Q: Which surface of the target, a GLPGLI family protein from Flavobacterium, does this 77-residue minibinder cover?

Target sequence: MKRDLFFVFLLFIGFNLYAQKSGIEFFYVEKFKNSNPGCRYCFDLETAKLSSVPILNEEDIKNFNWKKQQIILTKKGEHEFTDLKIPLPGLPVVITLNGRKIYGLWFWNQFSSFGCDRVYTYPAVDFKIKFGLPASYTFGKDPRFDEKLRKYVVSKYNQSKNGTK

Starting binder: HKMSKKAFLVFLKIFKGFLKFVESYINGGDYTLLDFAKLVKEELKKNNLSEEDREFIEEFFSDMVSEFLRWYRRRNR

In silico complex, binder last:
């Protein structure tokens, strides 16, 4: 009995260590509601239904340059996009930090002539996260500069506040 | 999809650009995917094609690039 409780305790400790914070992840949005009829690409973040498995996790990210708002993928991360089809109107995605939804964005097809009035990026090209396509075509406030996300990114990737490295 | 004669000529010009991209990608050249995507956008804008022809060409080359990258990356494992 005491040995059984000790073993269960060790499994519980091991489970908690394994369930450590997940860091930065990107999830496909399976269902969403347009949060504002005047906004073509807005969706309600709180009610957005995310995929059960992220399309990118922190192991796929080699660097996140905060000043440039640019993600550099690992080789593994680049292969994750080999099979991902991004439609011409864009693919809805949410960036999370340790399971907390930070903001919604759109993975964009580099050949699309459609505009995007919210956050978008070309993950297959340079993964620079931008607001408005073209830059003058925007709705609402730019959500990219979340302070908790910034602190995490600067710390994890050892960057100065100006993002020169 | 039935493409206009004008759209088909634009398609062929863009296809030459695609081959340039493929060659550059394999050989480490300076012609990037971004350069090819810009060519596609410029040619489609310049020629004022129907929305149907434009979207067909956009989707076609999106698929071609995806298939090429999938093939190339699997070979470099």
């Amino acid at each position: 009995m005491k040995r059984d409780l000790f073993f269960v305790f060790l499994l519980f400790i091991g489970f908690n260590l394994y369930a450590q914070k997940s860091g930065i992840e990107f999830f496909y949005v399976e269902k969403f509601k347009n949060s504002n009829p005047g906004c073509r690409y807005c969706f309600d973040l709180e009610t957005a239904k995310l995929s059960s498995v992220p399309i990118l996790n922190e192991e796929d990210i080699k660097n996140f340059n905060w000043k440039k708002q640019q993600i550099i993928l690992t080789k593994k991360g680049e292969h994750e996009f080999t099979d991902l089809k991004i439609p011409l109107p864009g693919l809805p995605v949410v960036i999370t930090l340790n399971g907390r939804k930070i903001y919604g964005l759109w993975f964009w097809n580099q050949f699309s002539s459609f505009g995007c009035d919210r956050v978008y990026t070309y993950p297959a090209v340079d993964f620079k996260i931008k607001f408005g396509l073209p830059a003058s075509y925007t709705f609402g406030k730019d959500p990219r500069f979340d302070e908790k996300l910034r602190k995490y990114v600067v710390s994890k990737y050892n960057q100065s506040k100006n993002g020169t490295k | 999809h039935k493409m206009s004669k004008k759209a088909f000529l634009v398609f062929l010009k863009i296809f030459k650009g695609f081959l340039k991209f493929v060659e550059s990608y394999i050989n480490g050249g300076d012609y990037t995917l971004l350069d090819f995507a810009k060519l596609v956008k410029e040619e489609l804008k310049k020629n004022n094609l129907s929305e149907e022809d434009r979207e067909f060409i956009e989707e076609f080359f999106s698929d071609m690039v995806s298939e090429f990258l999938r093939w190339y990356r699997r070979r470099n494992r």

A: Mostly loops. The binder's second and third helices cover the target's stretch from Asn109 to Ser113, with several side chains gathered around Phe111. Helix 2 also reaches target Val125, while helix 3 meets target Leu88, forms salt bridges with Lys85 and Asp83, and extends to Thr82, His79 and Glu78. All structures and outcomes here are computed predictions, untested by experiment.

Q: What does p.Arg73Lys do in helix 3?

A: Predicted binding stays about level, so the starting design remains the parent, the best design so far. The arginine hydrogen-bonds to the backbone of target Glu78 and rests against Glu78 and His79. The shorter lysine only grazes target His79 and Thr82, which suggests that the original contacts contribute little.

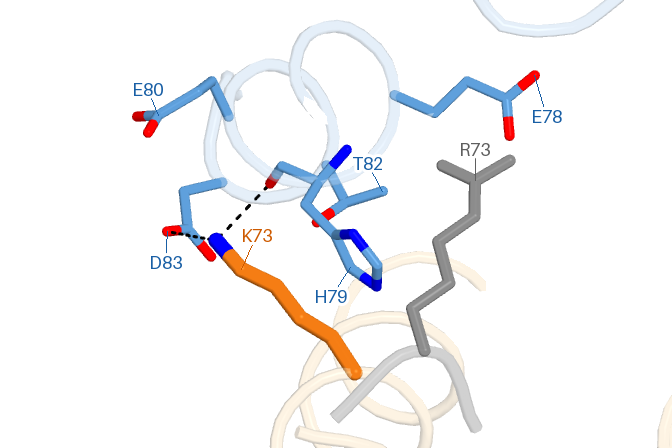
The p.Arg73Lys change, with the old side chain gray, the new one orange, and target residues including Glu78, His79 and Thr82 blue. Dashes in these pictures mark polar contacts in a single prediction; the text goes by what most predictions agree on, which may be fewer bonds.

Q: And p.Ala37Val, in helix 2?

A: This candidate is predicted to improve binding and becomes the parent. Like alanine, valine sits against target Gln110 and Phe111, but its branched hydrocarbon side chain probably fills the space more snugly. Elsewhere, binder Lys41 gains a hydrogen bond to the backbone of target Ser112, while binder Glu59 loses its salt bridge with target Lys85.

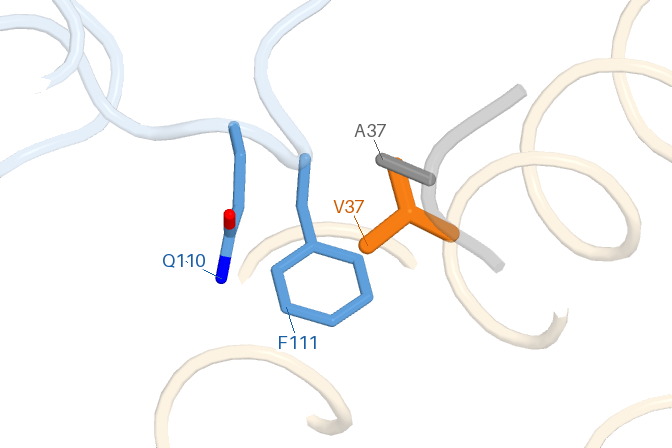
The p.Ala37Val change beside target Gln110 and Phe111.

Q: How does p.Phe61Tyr fare?

A: It makes no appreciable difference to modelled binding and is not kept. Either ring at this helix 3 position only brushes target Phe111, and the added hydroxyl finds no steady partner on the target.

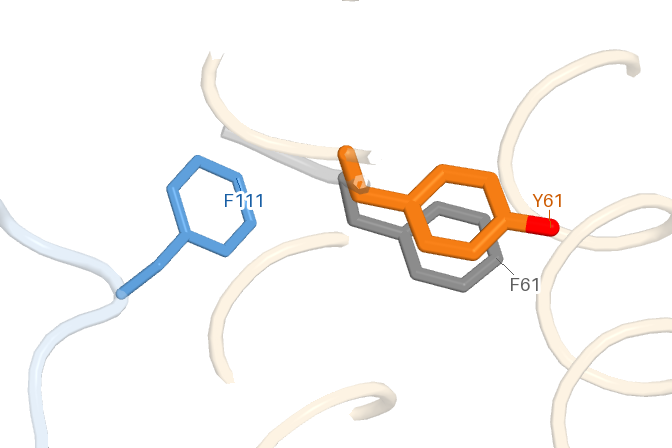
The p.Phe61Tyr change near target Phe111.

Q: What about p.Glu51His?

A: Binding is expected to be much the same, and the parent stays. The glutamate, early in helix 3, has only a glancing contact with target Phe114, and histidine makes no lasting one. There seems to be little here to lose.

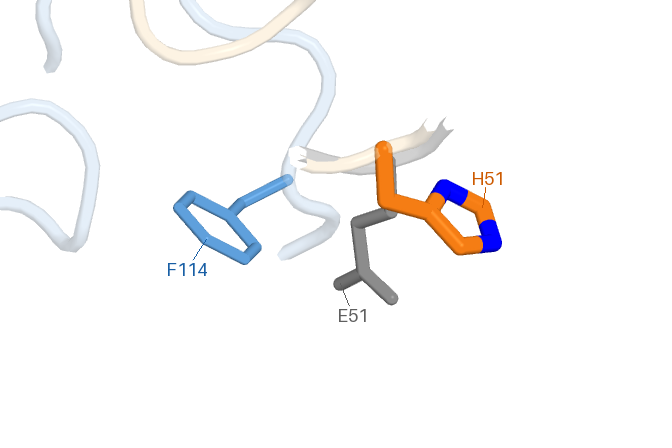
The p.Glu51His change with target Phe114.

Q: What happens with p.Val65Ile?

A: It is predicted to impair binding, so valine stays. Both side chains reach from helix 3 to target Phe111, but in this candidate binder Leu34 loses contact with target Val125. Isoleucine's extra carbon may crowd the ring and shift the binder.

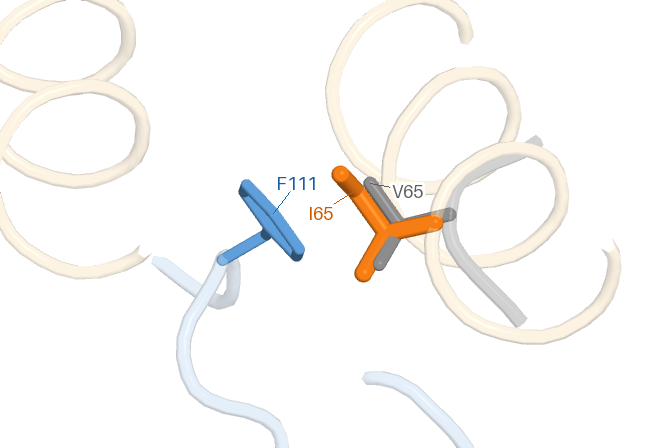
The p.Val65Ile change beside target Phe111.

Q: What comes of p.Arg70Tyr + p.Arg73Pro?

A: The pair is predicted to impair binding severely and is dropped. In the parent, Arg70 forms a salt bridge with target Asp83, while Arg73 lies against target His79 and Thr82 and hydrogen-bonds to the latter. The candidate cannot be placed reliably on the target, so its contacts are unknown. Tyrosine removes a positive charge and proline may disrupt helix 3, but their effects cannot be separated.

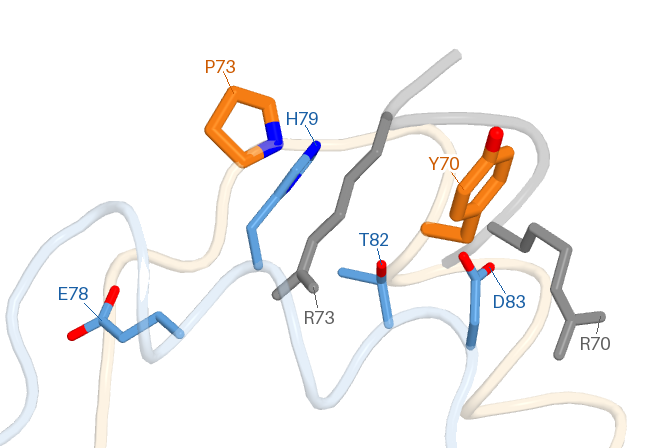
The p.Arg70Tyr + p.Arg73Pro changes with target Glu78, His79, Thr82 and Asp83.

Q: And p.Glu55Asp, also in helix 3?

A: The prediction is impaired binding, and the parent is retained. Glutamate lies against target Phe114, whereas aspartate only skims that ring and target Leu88. Since the charge is unchanged, the likely cause is the shorter reach of a side chain with one less methylene.

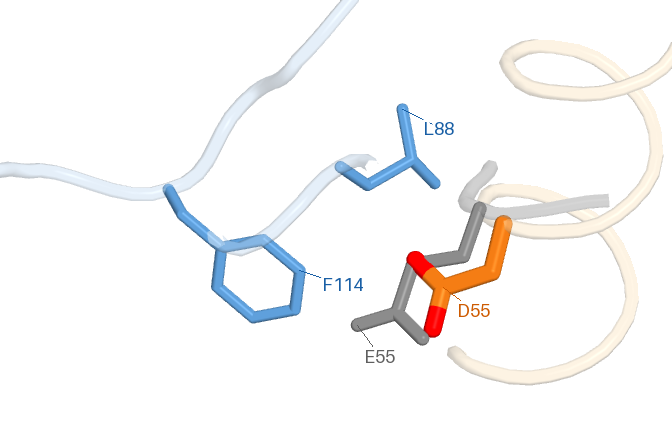
The p.Glu55Asp change near target Leu88 and Phe114.

Q: How does p.Phe36Leu + p.Arg54Trp compare with the parent?

A: Predicted binding is greatly impaired, so neither change is kept. The parent's Phe36, in helix 2, touches target Phe111, and its Arg54, in helix 3, hydrogen-bonds to target Ser113. No dependable bound arrangement emerges for the candidate. Losing the aromatic contact, replacing a flexible hydrogen-bond donor with a bulky ring, or both could be responsible.

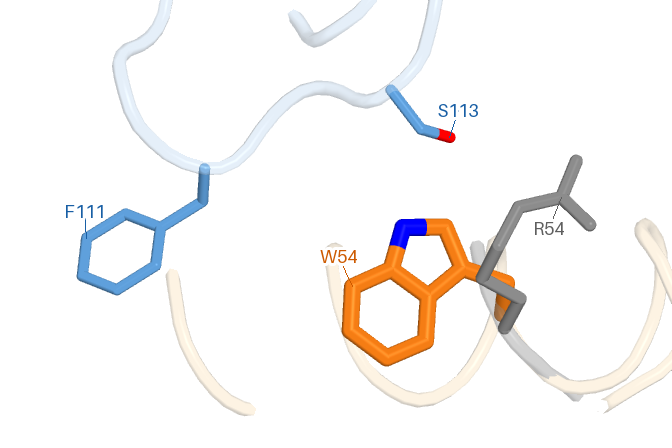
The p.Arg54Trp change with target Phe111 and Ser113, the candidate overlaid on the parent's pose.

Q: What does p.Ser66His do?

A: It is predicted to improve binding, and this candidate takes over as parent. Serine at this helix 3 position has no consistent target contact, while histidine reaches target Asp83 and Lys85. Its larger, polar ring plausibly suits that charged patch, adding enough contact to outweigh binder Arg73 slipping away from target His79.

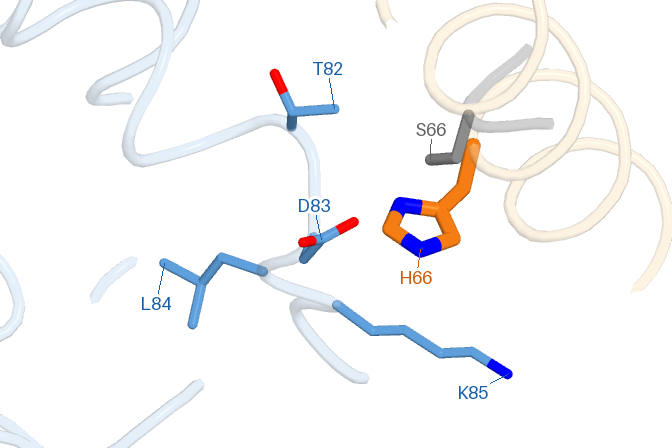
The p.Ser66His change with target Thr82, Asp83, Leu84 and Lys85.

Q: What about p.Val37Ala + p.Glu58Arg?

A: Together they are predicted to impair binding sharply, and both are set aside. Alanine still meets target Gln110 and Phe111. Binder Glu58, in helix 3, nestles among target Leu88, Phe111 and Ser112 and hydrogen-bonds to Ser113, whereas arginine merely leans on Ser113.

The binder also loses the hydrogen bonds from Lys41 to the target's Ser112 backbone and from Arg54 to target Ser113, along with Glu55's contact with target Phe114. New contacts from binder Leu33 to target Gln110 and Phe111 evidently do not compensate.

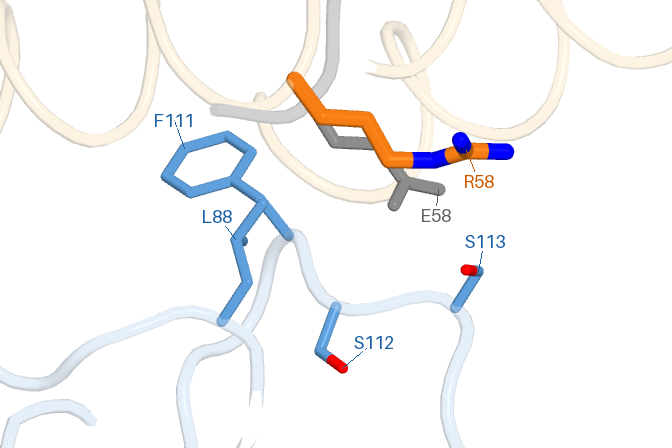
The p.Glu58Arg change from this pair, with target Leu88, Phe111, Ser112 and Ser113.

Q: And p.Glu58Arg alone?

A: It impairs predicted binding, though less than the pair does, so glutamate stays. Arginine again contacts only target Ser113, and the same interactions of binder Lys41, Arg54 and Glu55 disappear. A carboxylate can accept hydrogen bonds from this serine-containing loop, while the longer, positive arginine is a donor and probably unsettles its neighbours.

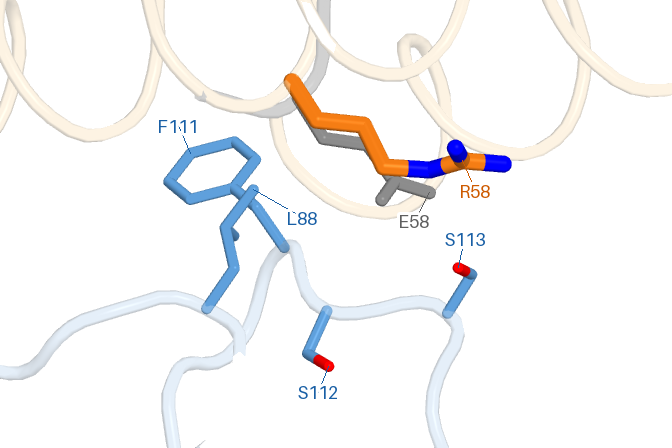
The p.Glu58Arg change alone, with target Leu88, Phe111, Ser112 and Ser113.

Q: How does p.Lys41His turn out?

A: It is roughly neutral for predicted binding, leaving lysine in place in helix 2. Histidine gives up the hydrogen bond to the target's Ser112 backbone, but bonds to the Gln110 backbone and touches Phe111. It looks like an even trade.

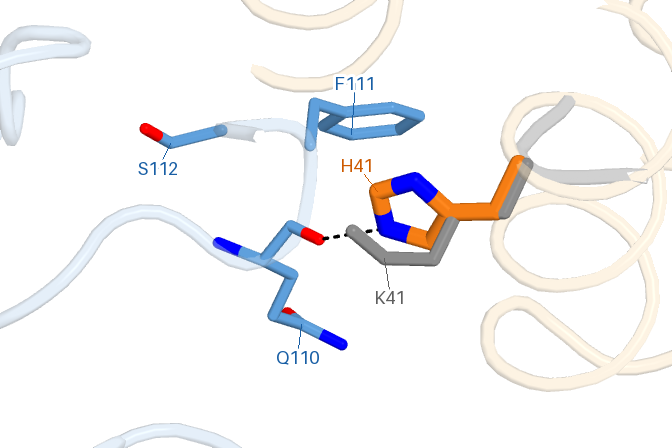
The p.Lys41His change beside target Gln110, Phe111 and Ser112.

Q: What does p.Val37Ala do by itself?

A: It is predicted to impair binding greatly, so valine is retained. Alanine keeps the same target partners, Gln110 and Phe111, and binder Leu33 gains contact with Gln110. However, binder Lys41 loses its bond to the target's Ser112 backbone, and binder Glu55 and Glu59 part from target Phe114 and Leu88, respectively. Valine's bulk may help seat both helices.

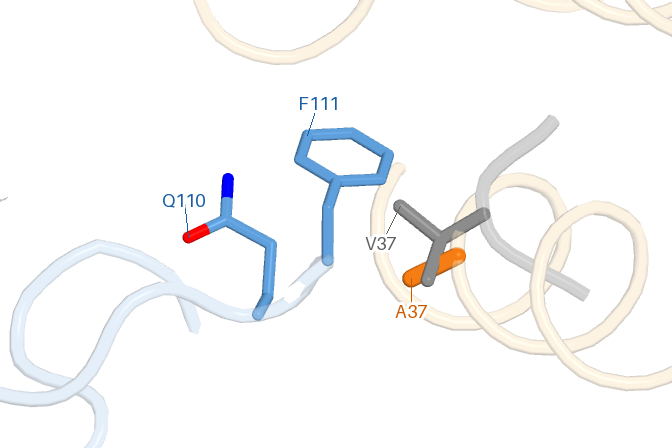
The p.Val37Ala change with target Gln110 and Phe111.

Q: What is the result of p.Glu55Leu + p.Val65Thr?

A: Binding is predicted to improve, and both changes pass into the new parent. The partners are unchanged: binder position 55 meets target Phe114, and position 65 meets target Phe111. Leucine offers an aromatic ring a more hydrophobic surface than glutamate does, while threonine adds a hydroxyl at about valine's size. Neither change appears alone, so neither can take the credit.

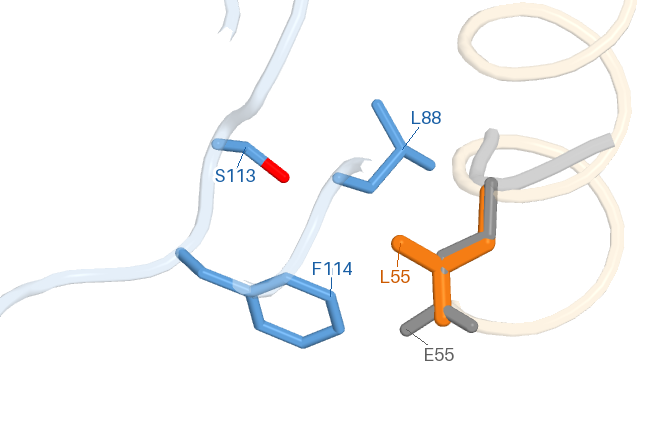
The p.Glu55Leu change near target Leu88, Ser113 and Phe114.

Q: And p.Phe15Leu, in helix 1?

A: Computed binding hardly moves, and the change is not adopted. Neither residue makes sustained contact with the target, as fits a position away from the interface.

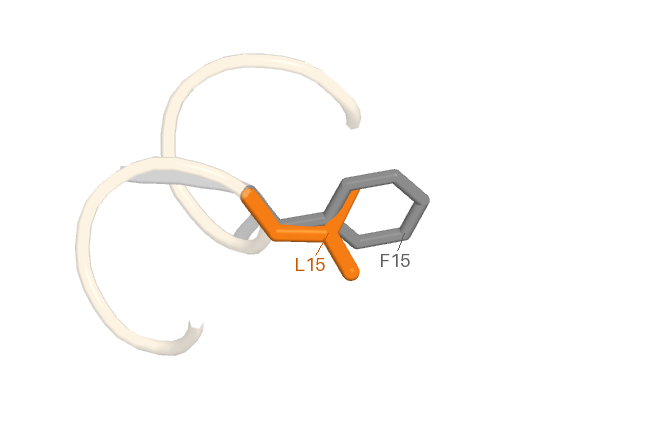
The p.Phe15Leu change, with no target residue close enough to draw.

Q: How does p.Val37Ala behave in the current parent?

A: It is again predicted to impair binding, less steeply this time, and valine stays. Alanine still touches target Gln110 and Phe111, but binder Lys41 loses its hydrogen bonds to the target backbone at Gln110 and Ser112. This supports the inference that valine helps position the lysine.

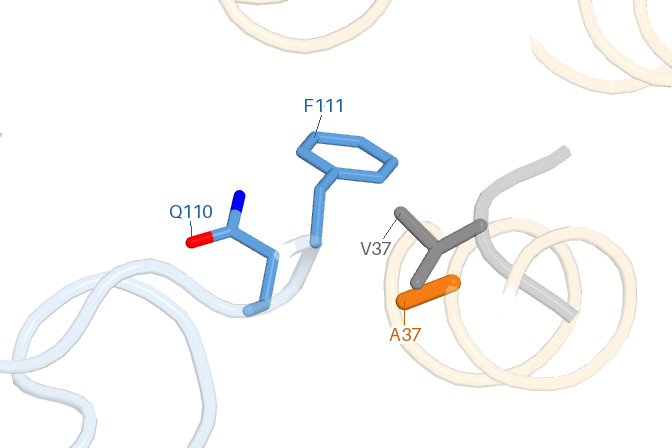
The p.Val37Ala change beside target Gln110 and Phe111.

Q: What about p.Phe36Asn + p.Arg70Trp?

A: Impaired binding is the prediction, so the parent stands. Asparagine loses the contact that phenylalanine makes with target Phe111, although binder Phe61 now settles against that ring. Tryptophan hydrogen-bonds to target Asp83, which Arg70 only grazes in this parent. The lost aromatic packing may outweigh those gains, but the pair does not isolate it.

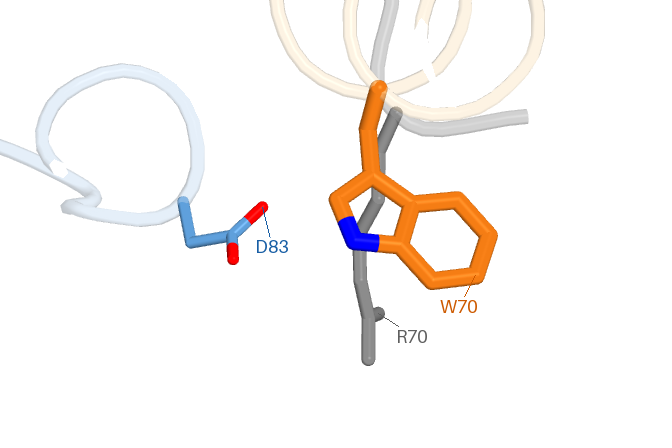
The p.Arg70Trp change with target Asp83.

Q: And p.Leu34Phe + p.Glu59Ala?

A: Predicted binding is essentially unchanged, and neither is carried forward. In helix 2, phenylalanine fails to keep leucine's contact with target Val125. In helix 3, alanine skims target Leu88 just as glutamate does. Both positions seem tolerant, though offsetting effects are possible.

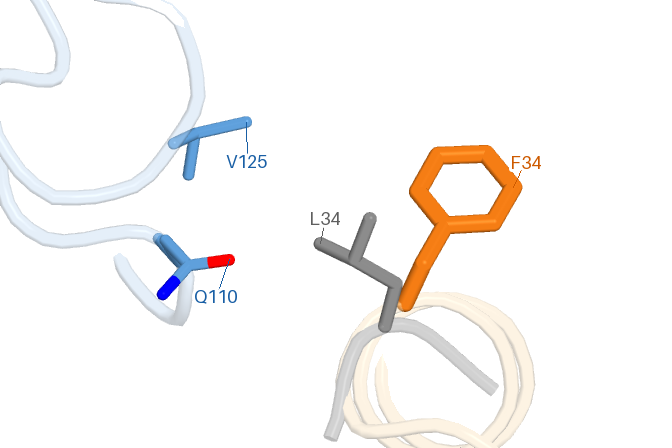
The p.Leu34Phe change near target Gln110 and Val125.

Q: Which design comes out best overall?

A: The one carrying p.Ala37Val + p.Glu55Leu + p.Val65Thr + p.Ser66His. Together these are predicted to improve binding greatly over the start, and the interface is modelled with confidence.

Its sequence: HKMSKKAFLVFLKIFKGFLKFVESYINGGDYTLLDFVKLVKEELKKNNLSEEDRLFIEEFFSDMTHEFLRWYRRRNR

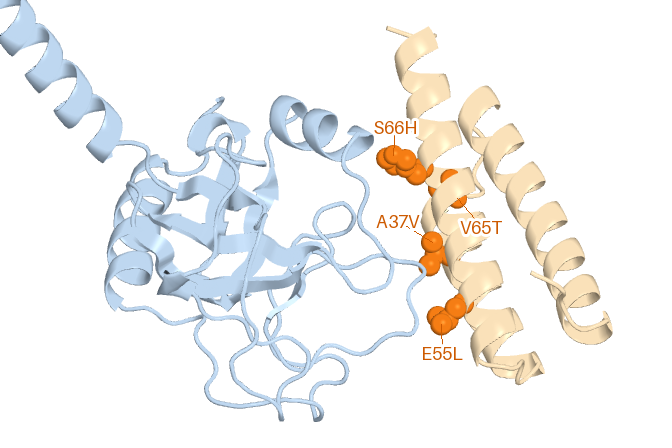
The whole final complex, with the target pale blue, the binder pale orange, and side chains that differ from the start as orange spheres.

Q: So what does this target want from a binder?

A: The predictions favor a close fit around target Phe111, supplied by binder Phe36, Val37, Val40, Glu58, Ser62 and Thr65. The clearest preference is for valine over alanine at position 37. Position 65 appears to suit a valine-sized side chain, and an aromatic ring at 36 is the prudent choice, though that evidence comes only from paired changes.

They also favor polar partners for the same loop. Binder Glu58 and Arg54 hydrogen-bond to target Ser113, binder Ser62 to target Asn109, and binder Lys41 to the loop's backbone, a role histidine can also fill. Binder position 55 seems to need enough length to reach target Phe114, as leucine and glutamate have. At target Asp83 and Lys85, the favored design places His66 against both and keeps a salt bridge from its Asp63 to the lysine.

The changes to avoid on the binder are alanine at 37, arginine at 58, aspartate at 55 and isoleucine at 65. The predictions also disfavor tyrosine at 70 with proline at 73, leucine at 36 with tryptophan at 54, and asparagine at 36 with tryptophan at 70.